Engineer: The target is a Cupin type-2 domain-containing protein from Verrucomicrobiota.

Target sequence: MSSRSLLDPNASGIIHLPEAAQFSEAGIVSRTLLDEDGVRMTLFTFTAGQQLTEHATPARALVQILSGACEFSLAGKPTALRAGDFLHMPPGLPHAVLATEAFSMLLVTIRENRSAPANL

Starting minibinder sequence: MKIKAVKLDDGEWKLIKDLPHYEPGGFLTFVYDDKVIPVPIALDPKQPAVMVHNGIPVYFRWEQ

The predicted pose of the binder on its target:
């Protein structure tokens, strides 16, 4: 119940992202908006100084920065992003994220693999 | 470094290998007591070993 997506995958739905993007003293907050048909939409908030270390995945990623500022490293090249910026990462691109300010982002990952186990 | 074990809130530590799990799109997704929890695989082991997913604190232990 509490771990389900915020949008019902079988109905239309509307979310006001600034209200849904709730920060925590814990540092990183994630909320799944939707996870269907190989598409996962996740809302993240980061307190300043939090990071995701360099990694790559087979999924295509689309990122919309909603508030604050961060540094995305793309194939080792750091790029400063701020609210309003949109980022596309093709599958396999190494990347890292550092919160240079408290920031929020919408992450959409698109997978070609539809073999997830039934209970996941 | 890989996540070895997880705990939800004040619950029990559980080894990832003992839970249903898979890694789609940069997330480790696991099932803990019927809750499906996706966490980023790139969490920094040097930072606090907790994040909040859908209002639930998730704690982590990494493999050495």
């Amino acid at each position: 119940m509490s771990s389900r997506s915020l949008l019902d995958p079988n109905a239309s739905g509307i979310i006001h992202l600034p209200e849904a993007a709730q920060f925590s003293e814990a540092g990183i907050v994630s909320r799944t908006l939707l996870d269907e048909d190989g598409v996962r939409m996740t809302l993240f908030t980061f307190t300043a100084g939090q990071q995701l270390t360099e990694h790559a995945t087979p999924a295509r990623a689309l990122v919309q920065i909603l508030s604050g500022a961060c540094e995305f490293s793309l194939a080792g090249k750091p790029t400063a992003l701020r609210a309003g910026d949109f980022l596309h990462m093709p599958p396999g691109l190494p990347h890292a994220v550092l919160a240079t300010e408290a920031f929020s982002m919408l992450l959409v990952t698109i997978r070609e693999n539809r073999s997830a186990p039934a209970n996941l | 470094m890989k996540i070895k074990a997880v705990k939800l809130d004040d619950g029990e530590w559980k080894l990832i290998k003992d839970l249903p799990h898979y890694e789609p799109g940069g997330f480790l997704t696991f099932v803990y007591d019927d809750k499906v929890i996706p966490v980023p695989i790139a969490l920094d082991p040097k930072q606090p070993a907790v994040m909040v997913h859908n209002g639930i604190p998730v704690y982590f232990r990494w493999e050495q």

Analyst: None of these binders has been made or assayed, so every structure and outcome here is a prediction.

Engineer: The first trial is V50L, in the binder's fifth strand, where Val50 only grazes target Ala26. What happens?

Analyst: The two designs are about level by the score, so the starting design remains the baseline. Leu50 rests more fully against Ala26, but that extra nonpolar contact seems to count for little.

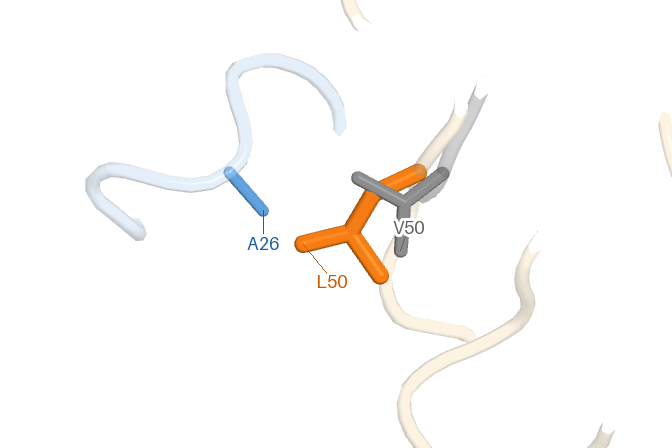
V50L beside target Ala26, with the old side chain in gray, the new one in orange and the target's residues in blue. Here and below, any dashes link polar atoms that lie close in one sampled model; the text counts only contacts that most of the models share.

Engineer: Next is F27V, in the third strand. Binder Phe27 lies against target Arg40, Thr42, Phe44 and Leu107.

Analyst: This variant is inferior by the score, and Phe27 stays. No reliable bound arrangement emerges, so the new contacts are unknown. A short, branched valine probably cannot span the surface that the ring covers.

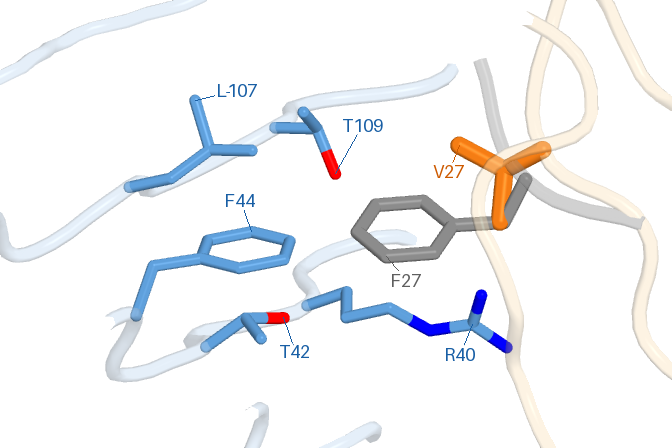
F27V laid onto the earlier design's pose, with target Arg40, Thr42, Phe44, Leu107 and Thr109.

Engineer: What about P40N? Binder Pro40, in the fourth strand, sits against target Phe44 and Leu52.

Analyst: By the score it is far inferior, so proline is retained. The variant cannot be placed on the target with confidence. A polar amide is likely a poor partner for those hydrophobic side chains, and the backbone also loses proline's rigidity.

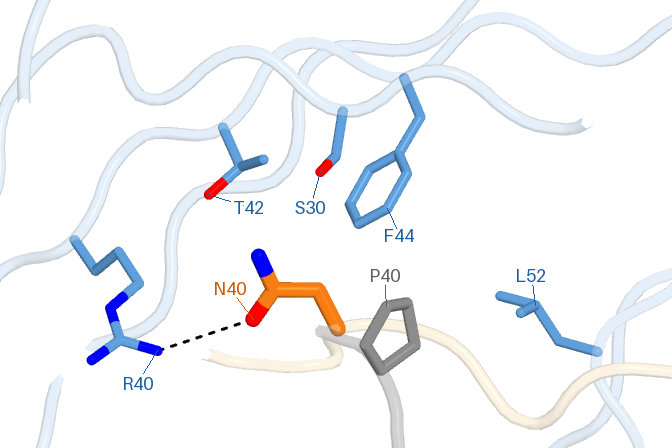
P40N with target Ser30, Arg40, Thr42, Phe44 and Leu52.

Engineer: P38D changes another proline in that strand, one that just brushes target Ser30, Thr32 and Arg40.

Analyst: That substitution is superior by the score and enters the baseline. Asp38 forms salt bridges with target Arg4 and Arg40 and also lies against Arg40. Pairing with those positive charges plausibly outweighs repulsion from nearby target Asp35. Elsewhere, binder Gln47 gains a hydrogen bond to target Gln50, while binder His53 loses its bond to the backbone of target Ser30.

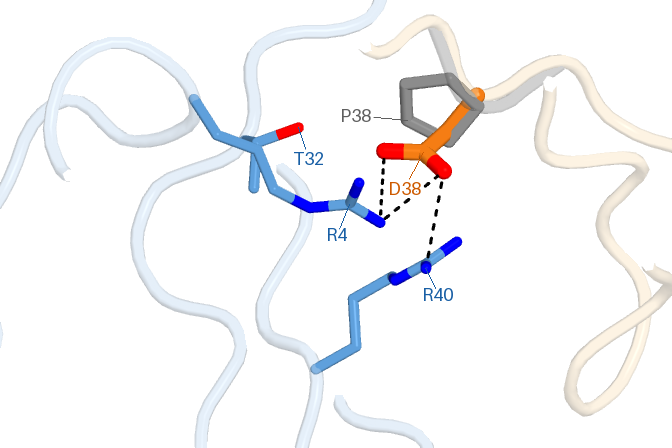
P38D with target Arg4, Thr32 and Arg40.

Engineer: How does F27L fare? It replaces the binder ring that covers target Arg40, Thr42, Phe44 and Leu107.

Analyst: It comes out far inferior by the score and is dropped. Leu27 keeps only the Arg40 contact. Binder Pro24 also loses its packing against target Arg111, as does binder Asp38 against Arg40, and binder Gln47 no longer bonds to target Gln50. Hydrophobicity alone appears insufficient here, and the reach and flat face of a ring may be what matters.

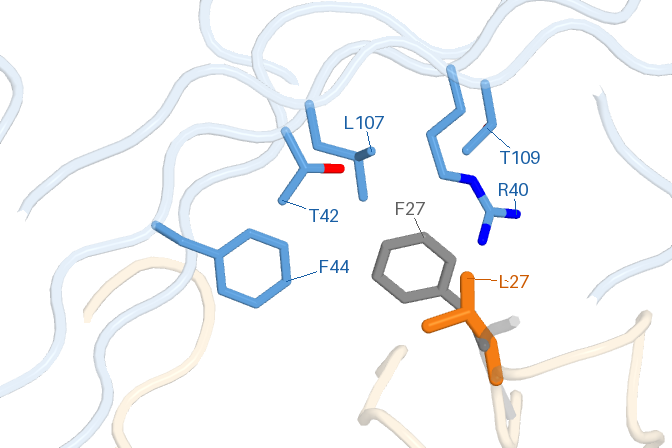
F27L with target Arg40, Thr42, Phe44, Leu107 and Thr109.

Engineer: In the fifth strand, binder Met51 leans on target Ile28. What does M51A do?

Analyst: The result is far inferior by the score, so Met51 remains. There is no trustworthy model of this complex. Alanine's methyl group presumably falls short of Ile28, removing support next to binder Val52, whose backbone pairs with the target's strand.

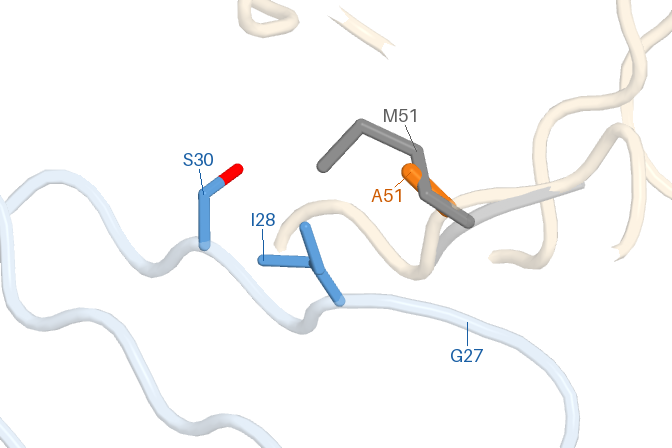
M51A with target Gly27, Ile28 and Ser30.

Engineer: Then comes A42T, in a binder loop. Ala42 nestles against target Leu52, Thr53 and His55, and its backbone hydrogen-bonds to Thr53.

Analyst: Threonine is far inferior by the score, and the baseline keeps alanine. The variant's placement is uncertain. My inference is that a larger, branched side chain crowds a spot where the two backbones must come close enough to bond.

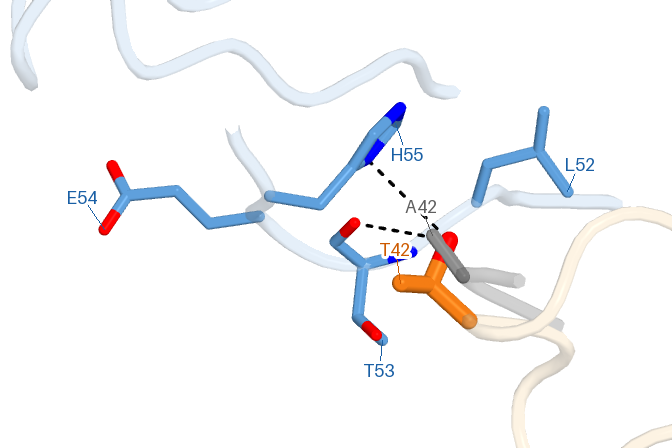
A42T with target Leu52, Thr53, Glu54 and His55.

Engineer: And V31I? Binder Val31, in the third strand, touches Leu120 at the very end of the target.

Analyst: The score is essentially unchanged, and valine stays. Ile31 makes only a glancing contact with target Met1, and the bond from binder Gln47 to target Gln50 disappears. Chain ends are often mobile, so contacts with either terminus may contribute little.

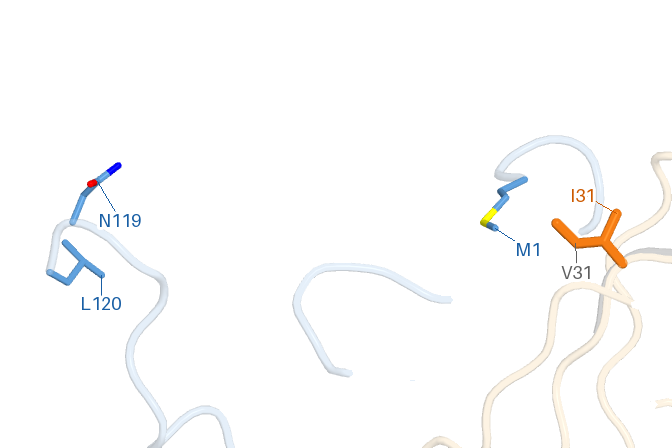
V31I with target Met1, Asn119 and Leu120.

Engineer: F27Y adds a hydroxyl to the binder ring that meets target Arg40, Thr42, Phe44 and Leu107. How does it compare?

Analyst: It roughly ties with the baseline by the score, so Phe27 is kept. Tyr27 still lies against Arg40 and Phe44 and now hydrogen-bonds to Thr42, while binder Asn54 gains a bond to target Thr32. In exchange, Arg40 loses its hydrogen bond with binder Thr29 and its packing with binder Asp38, and binder Pro24 parts from target Arg111. Tyrosine being tolerated, unlike valine or leucine, suggests that the aromatic ring is the important feature.

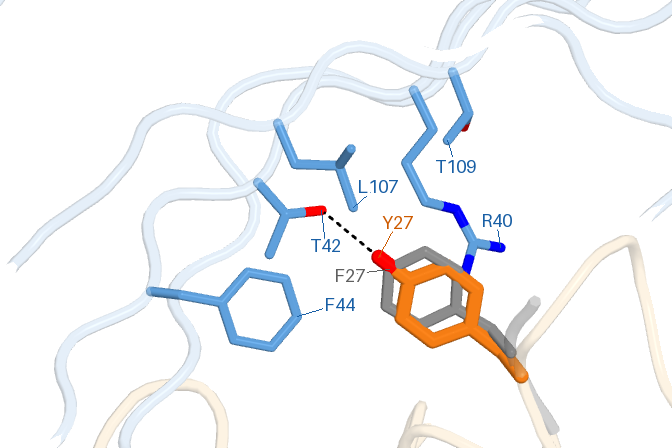
F27Y with target Arg40, Thr42, Phe44, Leu107 and Thr109.

Engineer: The next trial is P40E, at the binder proline that contacts target Phe44 and Leu52.

Analyst: Glutamate proves far inferior by the score and is not adopted. The prediction settles on no dependable binding mode. Burying a charge against nonpolar residues is costly, and together with the asparagine result this points to a need for a compact, nonpolar residue. Neither trial separates that need from proline's effect on the backbone.

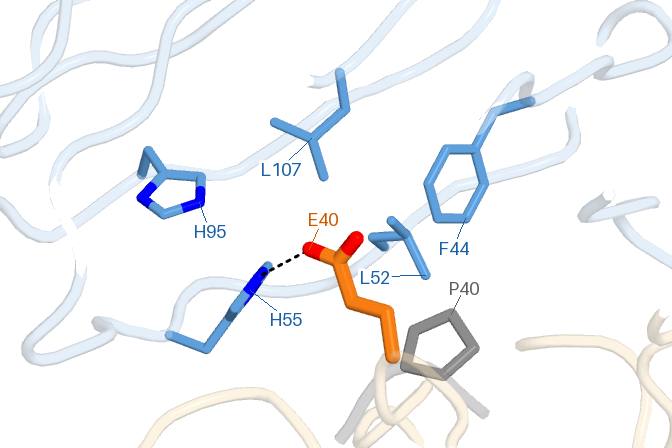
P40E with target Phe44, Leu52, His55, His95 and Leu107.

Engineer: What happens with M51I, where the binder's methionine meets target Ile28?

Analyst: By the score, isoleucine is far inferior, which leaves Met51 in place. Ile51 still touches Ile28, so that contact alone does not explain the drop. Farther away, binder Ile41 loses contact with target His55, and binder Gln47 loses its bond to target Gln50. Since alanine also fares badly, the position may need methionine's long, flexible, unbranched shape.

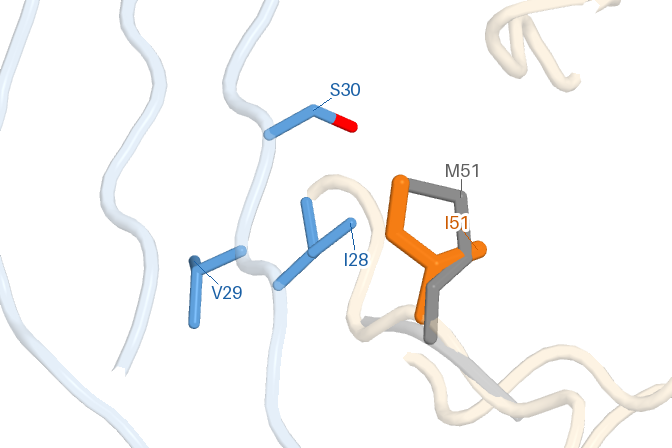
M51I with target Ile28, Val29 and Ser30.

Engineer: P24W is in the binder's second strand, where Pro24 rests against target Arg111.

Analyst: This design is superior by the score and becomes the baseline, now carrying P38D and P24W. Trp24 keeps the Arg111 contact and extends to target Arg40 and Ile110. Its broad indole ring probably helps by covering more surface, and arginine side chains pack well against aromatic faces. The gain comes even though binder Asp38 stops packing against Arg40 and binder Gln47 loses its bond to target Gln50.

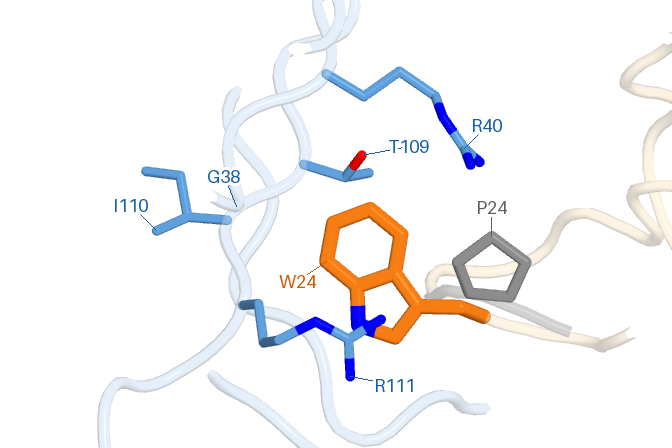
P24W with target Gly38, Arg40, Thr109, Ile110 and Arg111.

Engineer: How about D38W? In this baseline, binder Asp38 has a salt bridge to target Arg40 and sits near target Asp35.

Analyst: Here tryptophan is inferior by the score, so Asp38 carries on. Trp38 spreads over target Thr32, Asp35 and Arg40, but the salt bridge is gone, and binder Phe27 loses contact with target Thr42. With aspartate ahead of both proline and tryptophan, complementary charge seems more valuable at this position than covered surface.

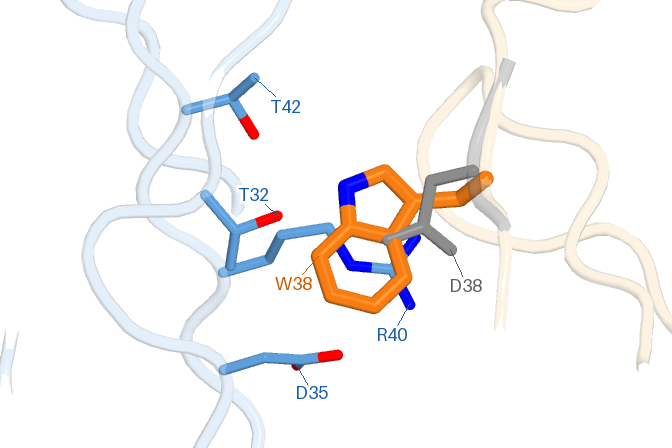
D38W with target Thr32, Asp35, Arg40 and Thr42.

Engineer: In the third strand, binder Thr29 hydrogen-bonds to target Arg40. What comes of T29D?

Analyst: Aspartate is superior by the score, and T29D joins P38D and P24W in the baseline. The hydrogen bond gives way to a salt bridge, so Arg40 now pairs with both binder Asp29 and Asp38, the likely source of the gain. Asp38 also packs against Arg40 again, and binder Tyr22 gains a hydrogen bond to target Arg111, although binder Phe27 slips away from target Thr42.

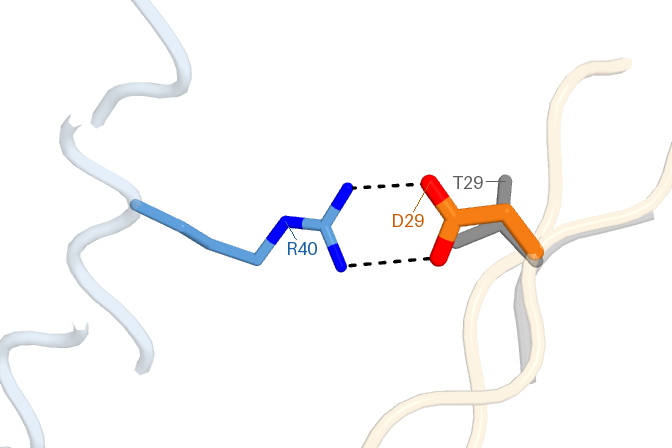
T29D with target Arg40.

Engineer: G25Q falls in a binder loop, where Gly25 lightly touches target Thr57, Ala59 and Thr109. How does that turn out?

Analyst: It is far inferior by the score, so the baseline keeps glycine. The variant has no convincing position on the target, leaving its contacts unknown. There may be too little room for glutamine, or the loop may rely on backbone angles that only glycine adopts easily.

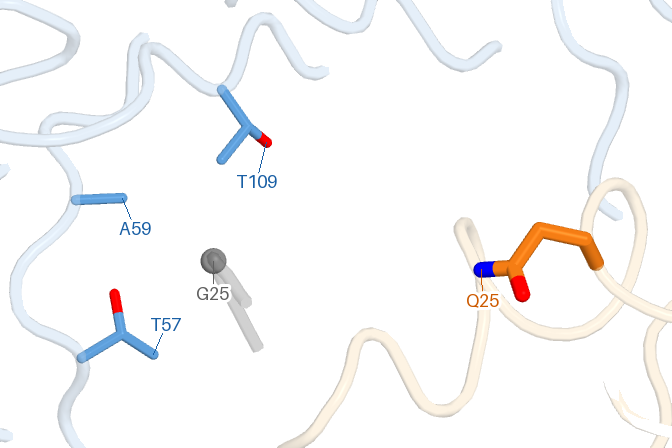
G25Q laid onto the earlier design's pose, with target Thr57, Ala59 and Thr109.

Engineer: F27Y comes up again on this baseline, where binder Phe27 contacts target Arg40, Phe44 and Leu107.

Analyst: The two are comparable by the score, and phenylalanine stays. Tyr27 holds on to Arg40 and Phe44 and hydrogen-bonds to target Thr42, but no longer packs against Leu107. Binder Val50 also loses its packing with target Ala26. The polar gain and the nonpolar losses may roughly cancel.

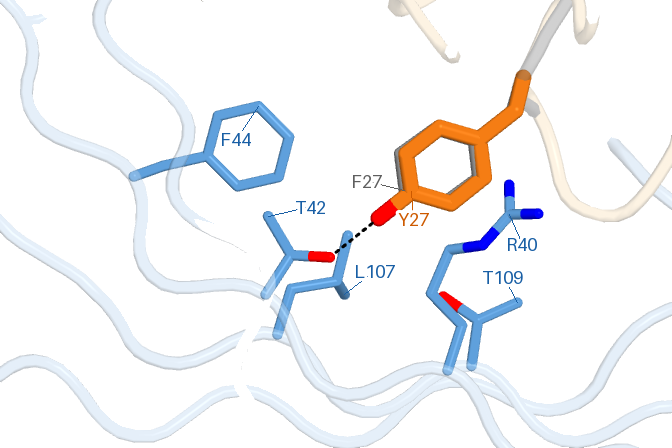
F27Y with target Arg40, Thr42, Phe44, Leu107 and Thr109.

Engineer: Which design is best overall?

Analyst: The one carrying P24W, T29D and P38D. It is far superior to the starting design by the score, and its interface is predicted with confidence.

Final sequence: MKIKAVKLDDGEWKLIKDLPHYEWGGFLDFVYDDKVIDVPIALDPKQPAVMVHNGIPVYFRWEQ

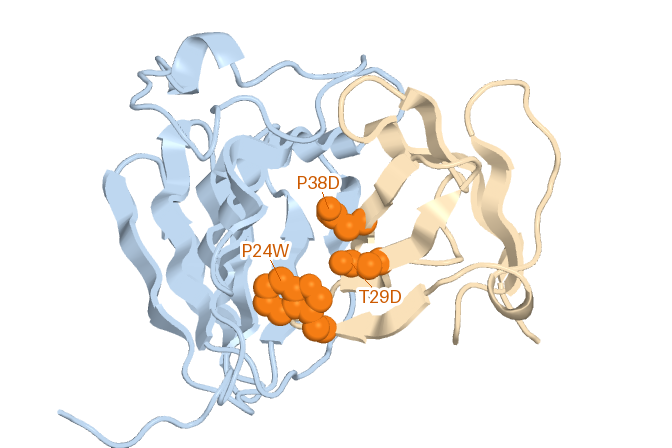
The whole final complex, with the target in pale blue, the binder in pale orange and the side chains changed by P24W, T29D and P38D as orange spheres.

Engineer: What does this target want from a binder?

Analyst: The predictions favor acidic and aromatic side chains around target Arg40. Aspartates at binder positions 29 and 38 pair with it, and Asp38 also reaches target Arg4. Tryptophan at binder position 24 covers target Arg40, Thr109 and Arg111 in the final design, while phenylalanine or tyrosine at 27 spans target Arg40 and Phe44.

They also favor keeping binder Pro40 against target Phe44 and Leu52, the long binder Met51 against target Ile28, and the small binder residues Gly25 and Ala42 in their loops. Backbone hydrogen bonds appear in both the starting and final designs, joining binder Ala42 to target Thr53, binder Val52 to target Ile28 and Ser30, and binder Asn54 to target Ser30.

On the binder, the predictions argue against trading the ring at 27 for an aliphatic side chain, putting a polar or charged residue at 40, enlarging 25 or 42, shortening or branching 51, and swapping the charge at 38 for bulk. Slightly larger nonpolar residues at 31 and 50 bring no clear predicted benefit.